Engineer: The target is a nuclear transport factor 2 family protein from an unclassified Sphingomonas: MIALIPLLLLAAPTPERPPANAEEEAVMAPVERLLGAIATRDAAAMLQAGRSDGKLTGVTERPDGTRSIRSLTLAEFSQLIASGKERVEERSGLPSIKVDGDVAMVWARYTFFLEGKIRHCGVNHFDLVREAGTWKILNITWSQRTTGCEGWV

The starting design is a 65-residue minibinder: SREKVFELLKIALKSHGADVSDEEIDDLLDELEEKGKTEEFIQSKIFKYFYDSVEELLEALEEEQ

In silico complex, binder last:
């Protein structure tokens, strides 16, 4: 009379990995959250996207050929972002995403705008880890220049 | 507050590798205050010039507000 379901309950399912595009969407979520939080100057939201002790390293080449490297934590960067009032925007190009288990990276062109004008451009390289089911930004390394930025993103 | 501006300036200078003491930062802030620079002006310059050199930041701090 009612013997409809029992055979399916005998098969133990193997653990399923999410589809590749779902994994990439999950990795991109904290990246998009960070970029949005920069535009709103929301330090708490920035700190939710990554580890507060995460290392940010900027590598600059100037038109005169001089080079510099700067380094700070995500917590320090979030304080700088929250302190300003100028309208800012960071636009990203199409990302390249690699995922293996609980490790990922995102590589994307970016252009940074200050008061609607291009300030600089380059590439962001995000390192991410998944901790307790949540992807977090661990490190960011970026290149930075002021030339060749029109049409970059 | 002055404490917030102090910390932001320290972050900016240290991120560029500057070896500055707390006393040197305090002296810079005293000089800027004596020149009539508001905390809001200083914070804006620190942010706007974070992506630039220390020299460019220091020059920007001398601009008319």
């Amino acid at each position: 009379m009612i013997a409809l379901i029992p055979l399916l309950l005998l098969a133990a399912p193997t653990p399923e990995r999410p589809p590749a595009n779902a994994e990439e969407e999950a990795v991109m979520a904290p990246v998009e959250r960070l970029l949005g939080a920069i535009a709103t100057r929301d330090a708490a939201a920035m700190l939710q996207a990554g580890r507060s002790d995460g290392k940010l390293t900027g590598v600059t080449e100037r038109p005169d050929g001089t080079r510099s490297i700067r380094s700070l934590t995500l917590a320090e960067f979030s304080q700088l972002i929250a302190s300003g009032k100028e309208r800012v925007e960071e636009r990203s190009g199409l990302p390249s995403i690699k995922v293996d288990g609980d490790v990922a990276m995102v590589w994307a062109r970016y252009t940074f705008f200050l008061e609607g004008k291009i300030r600089h451009c380059g590439v962001n390289h995000f390192d991410l880890v998944r901790e307790a089911g949540t992807w977090k930004i661990l490190n960011i390394t970026w290149s930075q220049r002021t030339t060749g930025c029109e049409g970059w993103v | 507050s002055r404490e917030k501006v102090f910390e932001l300036l320290k972050i900016a200078l240290k991120s560029h590798g500057a070896d500055v003491s707390d006393e040197e930062i305090d002296d810079l802030l005293d000089e800027l205050e004596e020149k009539g620079k508001t905390e809001e002006f200083i914070q804006s310059k620190i942010f706007k010039y974070f992506y630039d050199s220390v020299e460019e930041l220091l020059e920007a701090l001398e601009e008319e507000q």

Where do they meet?

Analyst: The binder's first and third helices lie against a target helix spanning Glu76 to Ser83 and the loop after it. A binder loop carrying Phe50, Tyr51 and Asp52 reaches the target's strands around Arg70, Arg119, His120 and Gln144. All structures and outcomes here are computed predictions, unconfirmed by experiment.

Engineer: The first step is Phe47Ala, in the binder's third helix. How does it fare?

Analyst: It is a predicted gain and becomes the current lead. Phenylalanine rests against target Arg41, Ile81, Gly84, Glu86 and Val88, whereas alanine only grazes Leu80, Ser83 and Gly84. Elsewhere, binder Glu40 gains a salt bridge to target Lys85, and binder Gln43 settles against target Ser83. Binder Phe50 trades its packing with target Arg70 and Leu72 for Ile81. Removing the bulky ring may let the helix seat better.

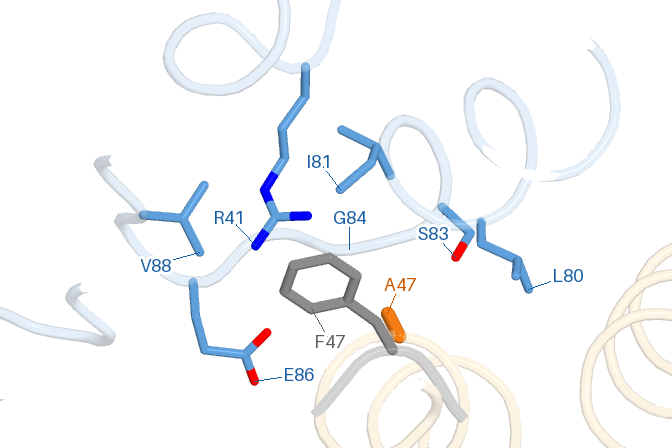
Phe47Ala near target Ile81, Ser83 and Glu86, with the old side chain gray, the new one orange and target residues blue. These views use one predicted model apiece and draw its polar contacts as dashes; some don't hold up in repeat predictions, and the text doesn't count them.

Engineer: With Ala47 carried forward, what about Glu7Asp in the first helix?

Analyst: The score is essentially unchanged, so the current lead stays. Glutamate only brushes target Gln79, and the shorter aspartate makes no lasting contact, so there seems little to lose.

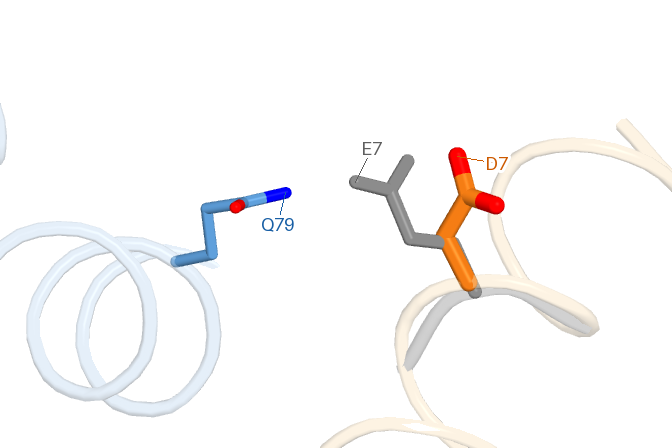
Glu7Asp beside target Gln79.

Engineer: And Gln43Asn, in the third helix?

Analyst: The calculation disfavors it. Glutamine lies against target Ser83 and hydrogen-bonds to its backbone. Asparagine has the same amide on a chain one carbon shorter, apparently too short to make that bond, and only a faint contact remains.

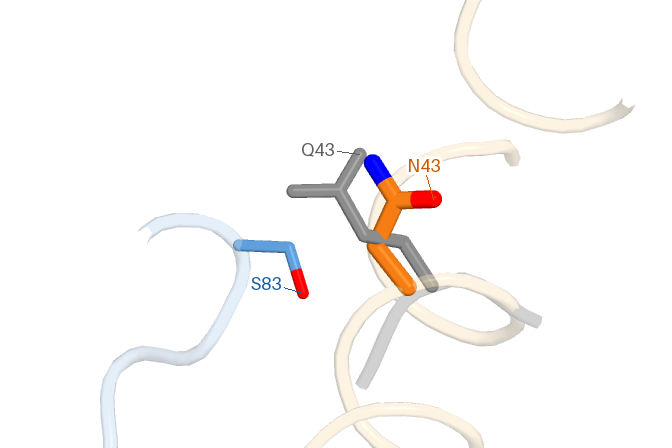
Gln43Asn beside target Ser83.

Engineer: What does Ile11Tyr do in the first helix?

Analyst: It brings a large predicted loss. Both residues sit against target Glu76, Gln79 and Leu80, so the contacts alone do not explain it. The larger ring may fit poorly between the helices.

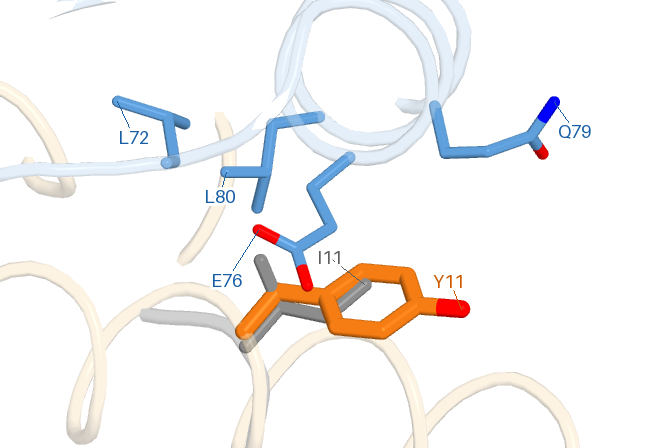
Ile11Tyr with target Glu76, Gln79 and Leu80.

Engineer: How does Tyr51Thr compare, in the binder loop?

Analyst: It comes out about level and is not kept. The ring's packing with target Phe77, Phe112 and His120 disappears, while backbone hydrogen bonds to target Arg70 and Gln144 persist. Threonine adds a side-chain hydrogen bond to Gln144, which may offset the missing ring.

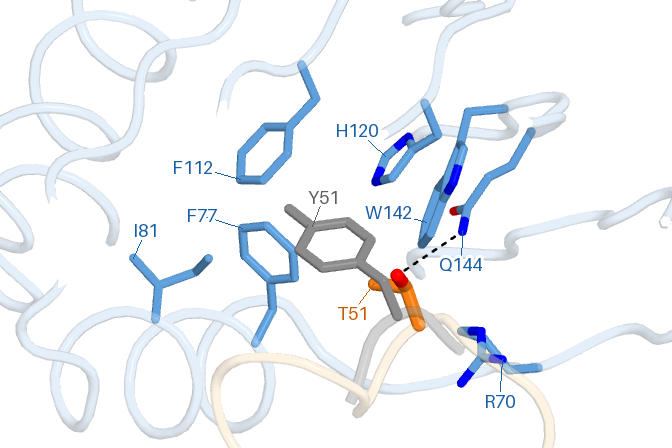
Tyr51Thr among target Arg70, Phe77, Phe112, His120 and Gln144.

Engineer: What about Leu8Phe, in the first helix?

Analyst: It is far inferior by the score. Phenylalanine meets the same target residues as leucine: Gln79, Leu80 and Ser83. Binder Tyr51 picks up target Trp142, but binder Ile11 loses target Gln79, suggesting that the rigid ring disturbs the neighboring packing.

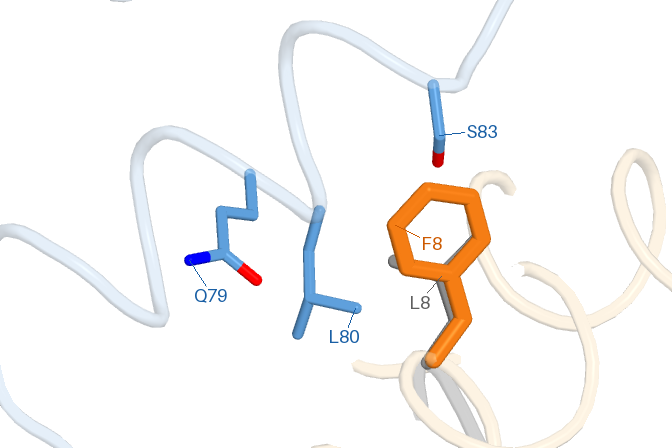
Leu8Phe with target Gln79, Leu80 and Ser83.

Engineer: Back at position 7, how does Glu7Leu fare?

Analyst: It makes no appreciable difference to the prediction, and glutamate stays. Leucine also just skims target Gln79. Since neither shortening the side chain nor removing its charge matters, this position probably lies at the interface's margin.

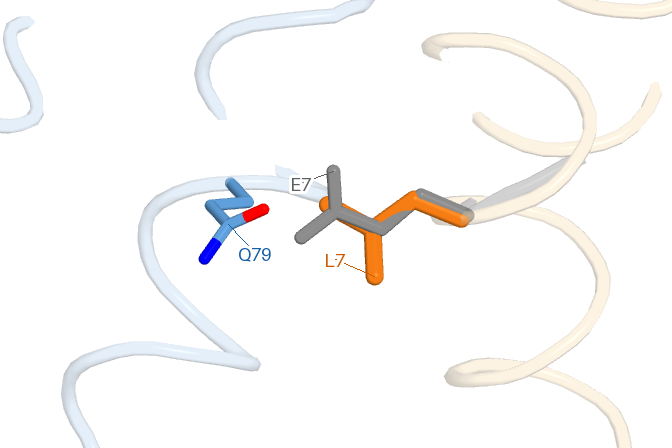
Glu7Leu beside target Gln79.

Engineer: And Tyr51Asp in the loop?

Analyst: This substitution is favored by the calculation and joins Ala47 in the current lead. Aspartate gives up the aromatic packing, keeps the backbone bonds to target Arg70 and Gln144, and hydrogen-bonds to target His120. Threonine also removes the ring but only breaks even, so the benefit plausibly comes from the new bond, or from negative charge near the target's arginines.

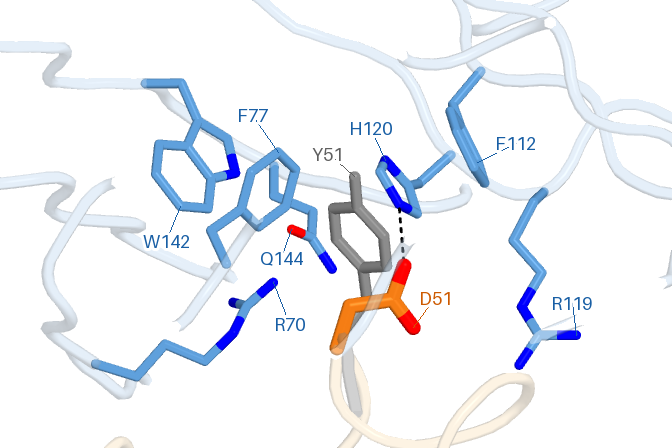
Tyr51Asp among target Arg70, Arg119, His120 and Gln144.

Engineer: On that design, what does Leu8Val do?

Analyst: The predicted loss is large. Valine hardly reaches target Gln79, Leu80 and Ser83, where leucine nestles, and binder Ala47 loses its packing with Ser83. A new hydrogen bond from binder Ser44 to target Glu86 evidently cannot make up for the shorter side chain.

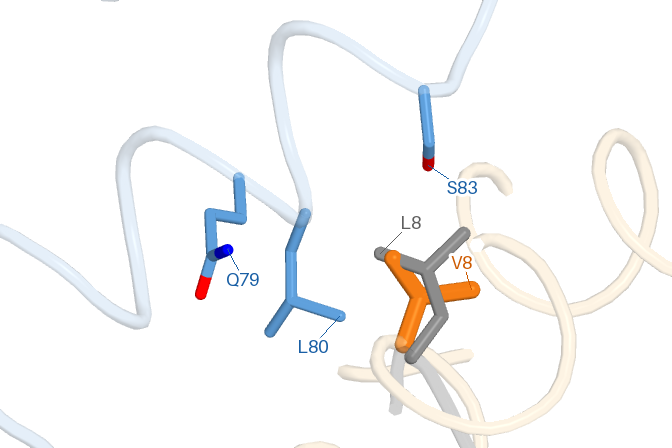
Leu8Val facing target Gln79, Leu80 and Ser83.

Engineer: What follows from Lys48Asn, in the third helix?

Analyst: It is inferior to the current lead by the score. Asparagine retains lysine's contact with target Leu114 and its backbone bond to target Arg119. It even adds hydrogen bonds to target Arg41 and Glu86, so the contacts leave this result unexplained.

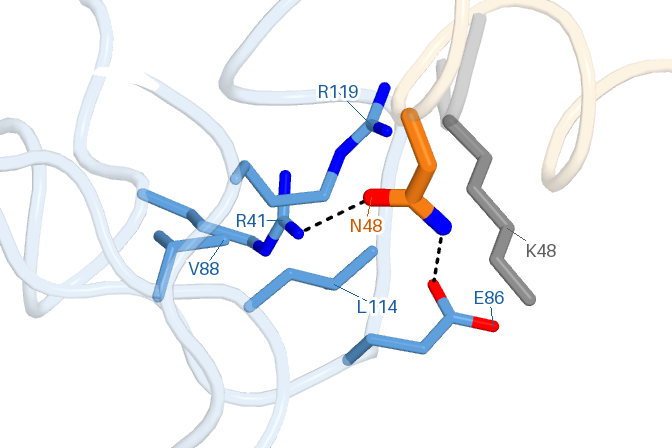
Lys48Asn with target Arg41, Glu86, Leu114 and Arg119.

Engineer: How about His16Tyr, in the first helix?

Analyst: The calculation has no real preference, so histidine remains. Either ring leans on target Arg70, and a flat side chain of either kind seems adequate there.

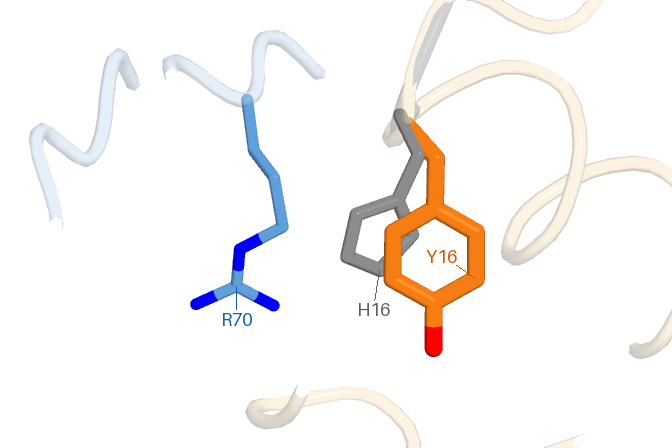
His16Tyr beside target Arg70.

Engineer: What happens with Leu8Trp?

Analyst: It is strongly disfavored by the calculation. Tryptophan touches target Gln79 and Ser83 and hydrogen-bonds to the Gln79 backbone, but abandons target Leu80. Binder Ala47 also loses its packing with Ser83, and binder Lys48 shifts from target Leu114 to Glu86. The big ring probably displaces the binder at the expense of hydrophobic contact.

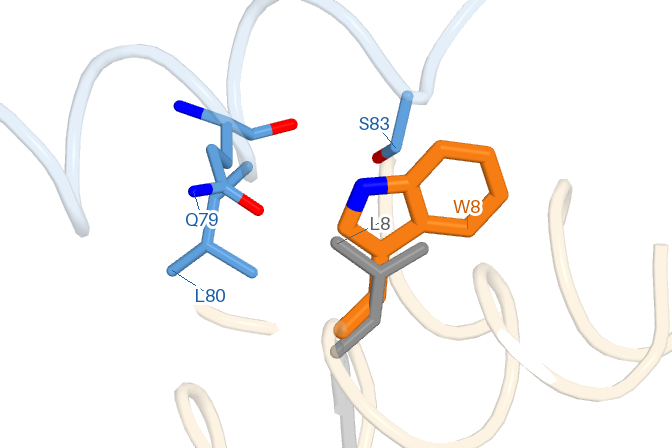
Leu8Trp with target Gln79, Leu80 and Ser83.

Engineer: The next step is Phe50Leu, in the loop. How does it compare?

Analyst: That one is a predicted loss. Phenylalanine covers target Phe77, Leu80 and Ile81, while leucine reaches only the latter two. New polar links to target Arg70 form from binder Ser15, Asp51 and the Leu50 backbone, but they appear not to replace the contact between aromatic rings.

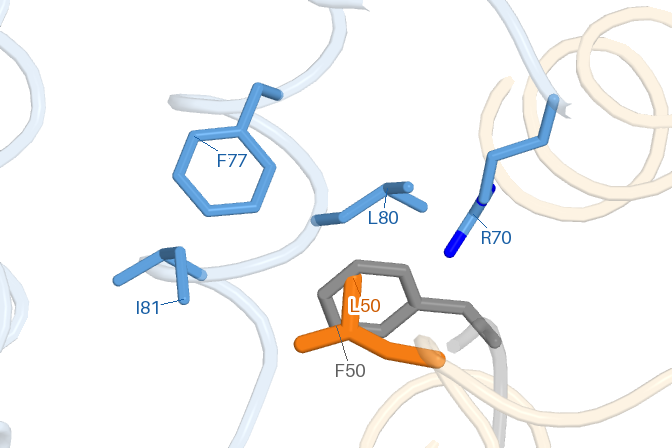
Phe50Leu among target Arg70, Phe77, Leu80 and Ile81.

Engineer: And Ile11Val?

Analyst: The score places it below the current lead. Valine holds on to target Glu76 and Leu80 but loses Gln79, which suggests that isoleucine's extra carbon supplies useful reach.

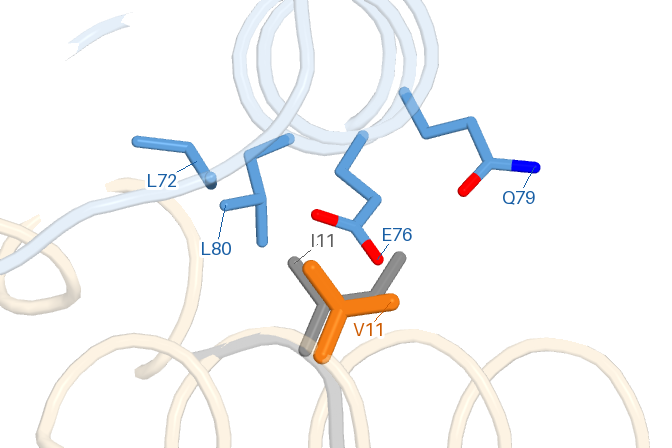
Ile11Val facing target Glu76, Gln79 and Leu80.

Engineer: What does Leu8His give?

Analyst: A large predicted loss. Of leucine's three target partners, histidine keeps only Leu80. Binder Ile11 also parts from target Gln79, and binder Gln43 loses its bond to the target Ser83 backbone. A polar ring seems a poor match for a spot that suits leucine.

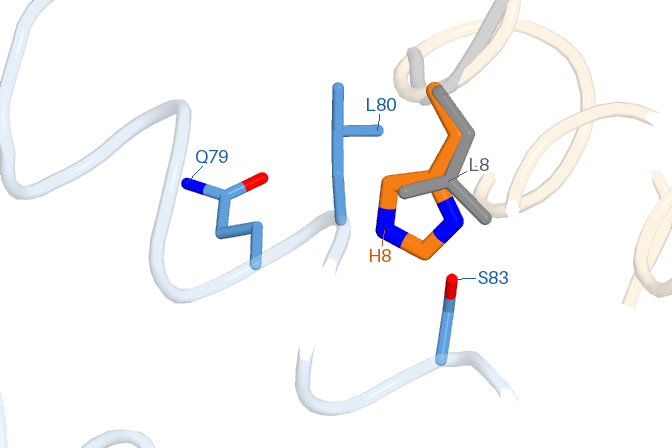
Leu8His with target Gln79, Leu80 and Ser83.

Engineer: How does Gln43Asn fare now that the binder carries Asp51?

Analyst: This time the calculation disfavors it heavily. Again the hydrogen bond to the target Ser83 backbone gives way to a glancing touch, although binder Ser44 gains a bond to target Glu86. Short reach remains the likely cause, but the contacts do not show why the penalty is greater.

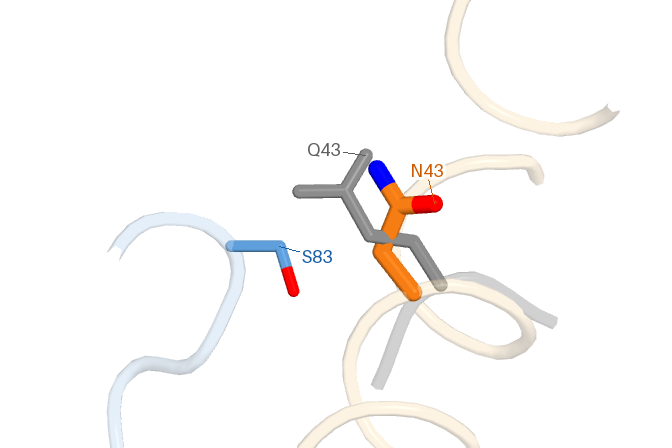
Gln43Asn next to target Ser83.

Engineer: What about Ile11Pro?

Analyst: By the score, it is far inferior. Proline keeps target Glu76 but loses Gln79 and Leu80, while binder Ser15 gains contact with target Leu72. Lacking a backbone amide hydrogen, proline may also distort the first helix.

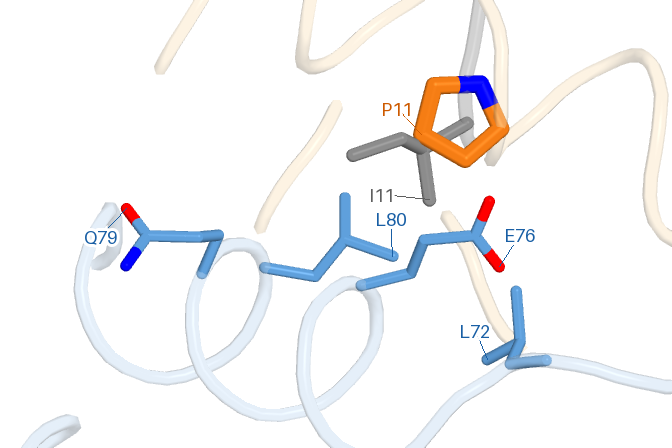
Ile11Pro with target Leu72, Glu76, Gln79 and Leu80.

Engineer: Which design comes out best overall?

Analyst: Phe47Ala/Tyr51Asp, which is far superior to the start by the score and has a confidently predicted interface. Its sequence is: SREKVFELLKIALKSHGADVSDEEIDDLLDELEEKGKTEEFIQSKIAKYFDDSVEELLEALEEEQ

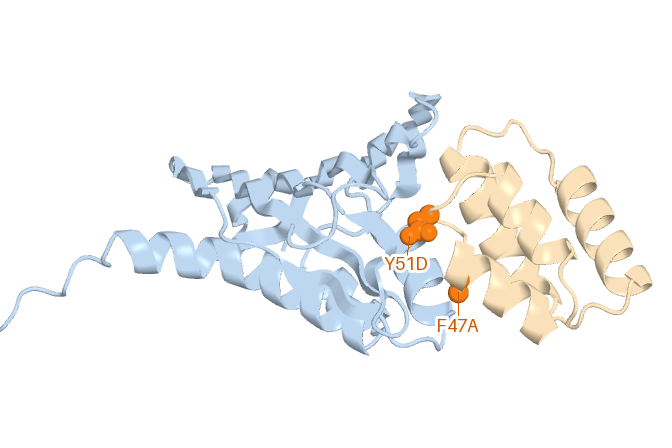
The final complex, with the target pale blue, the binder pale orange and the side chains of Phe47Ala/Tyr51Asp as orange spheres.

Engineer: So what does this target want from a binder?

Analyst: The predictions favor closely fitted aliphatic side chains against the target helix around Gln79 and Leu80: leucine at binder position 8 and isoleucine at 11. They also favor glutamine at 43, long enough to reach the target Ser83 backbone, a small residue at 47, and phenylalanine at 50 against target Phe77. At 51, aspartate bonded to target His120 is preferred to tyrosine or threonine.

In the model, salt bridges from binder Glu40 and Asp52 to target Lys85 and Arg119 flank this core, along with a backbone bond between binder Ser15 and target Ser71, though no step substitutes those residues. Binder positions 7 and 16 tolerate the substitutions tried without benefit.

The predictions argue against rings or the shorter valine at 8 and 11, proline at 11, asparagine at 43 or 48, and leucine at 50. Extra hydrogen bonds alone do not ensure a predicted gain, particularly when packing against the target helix is lost.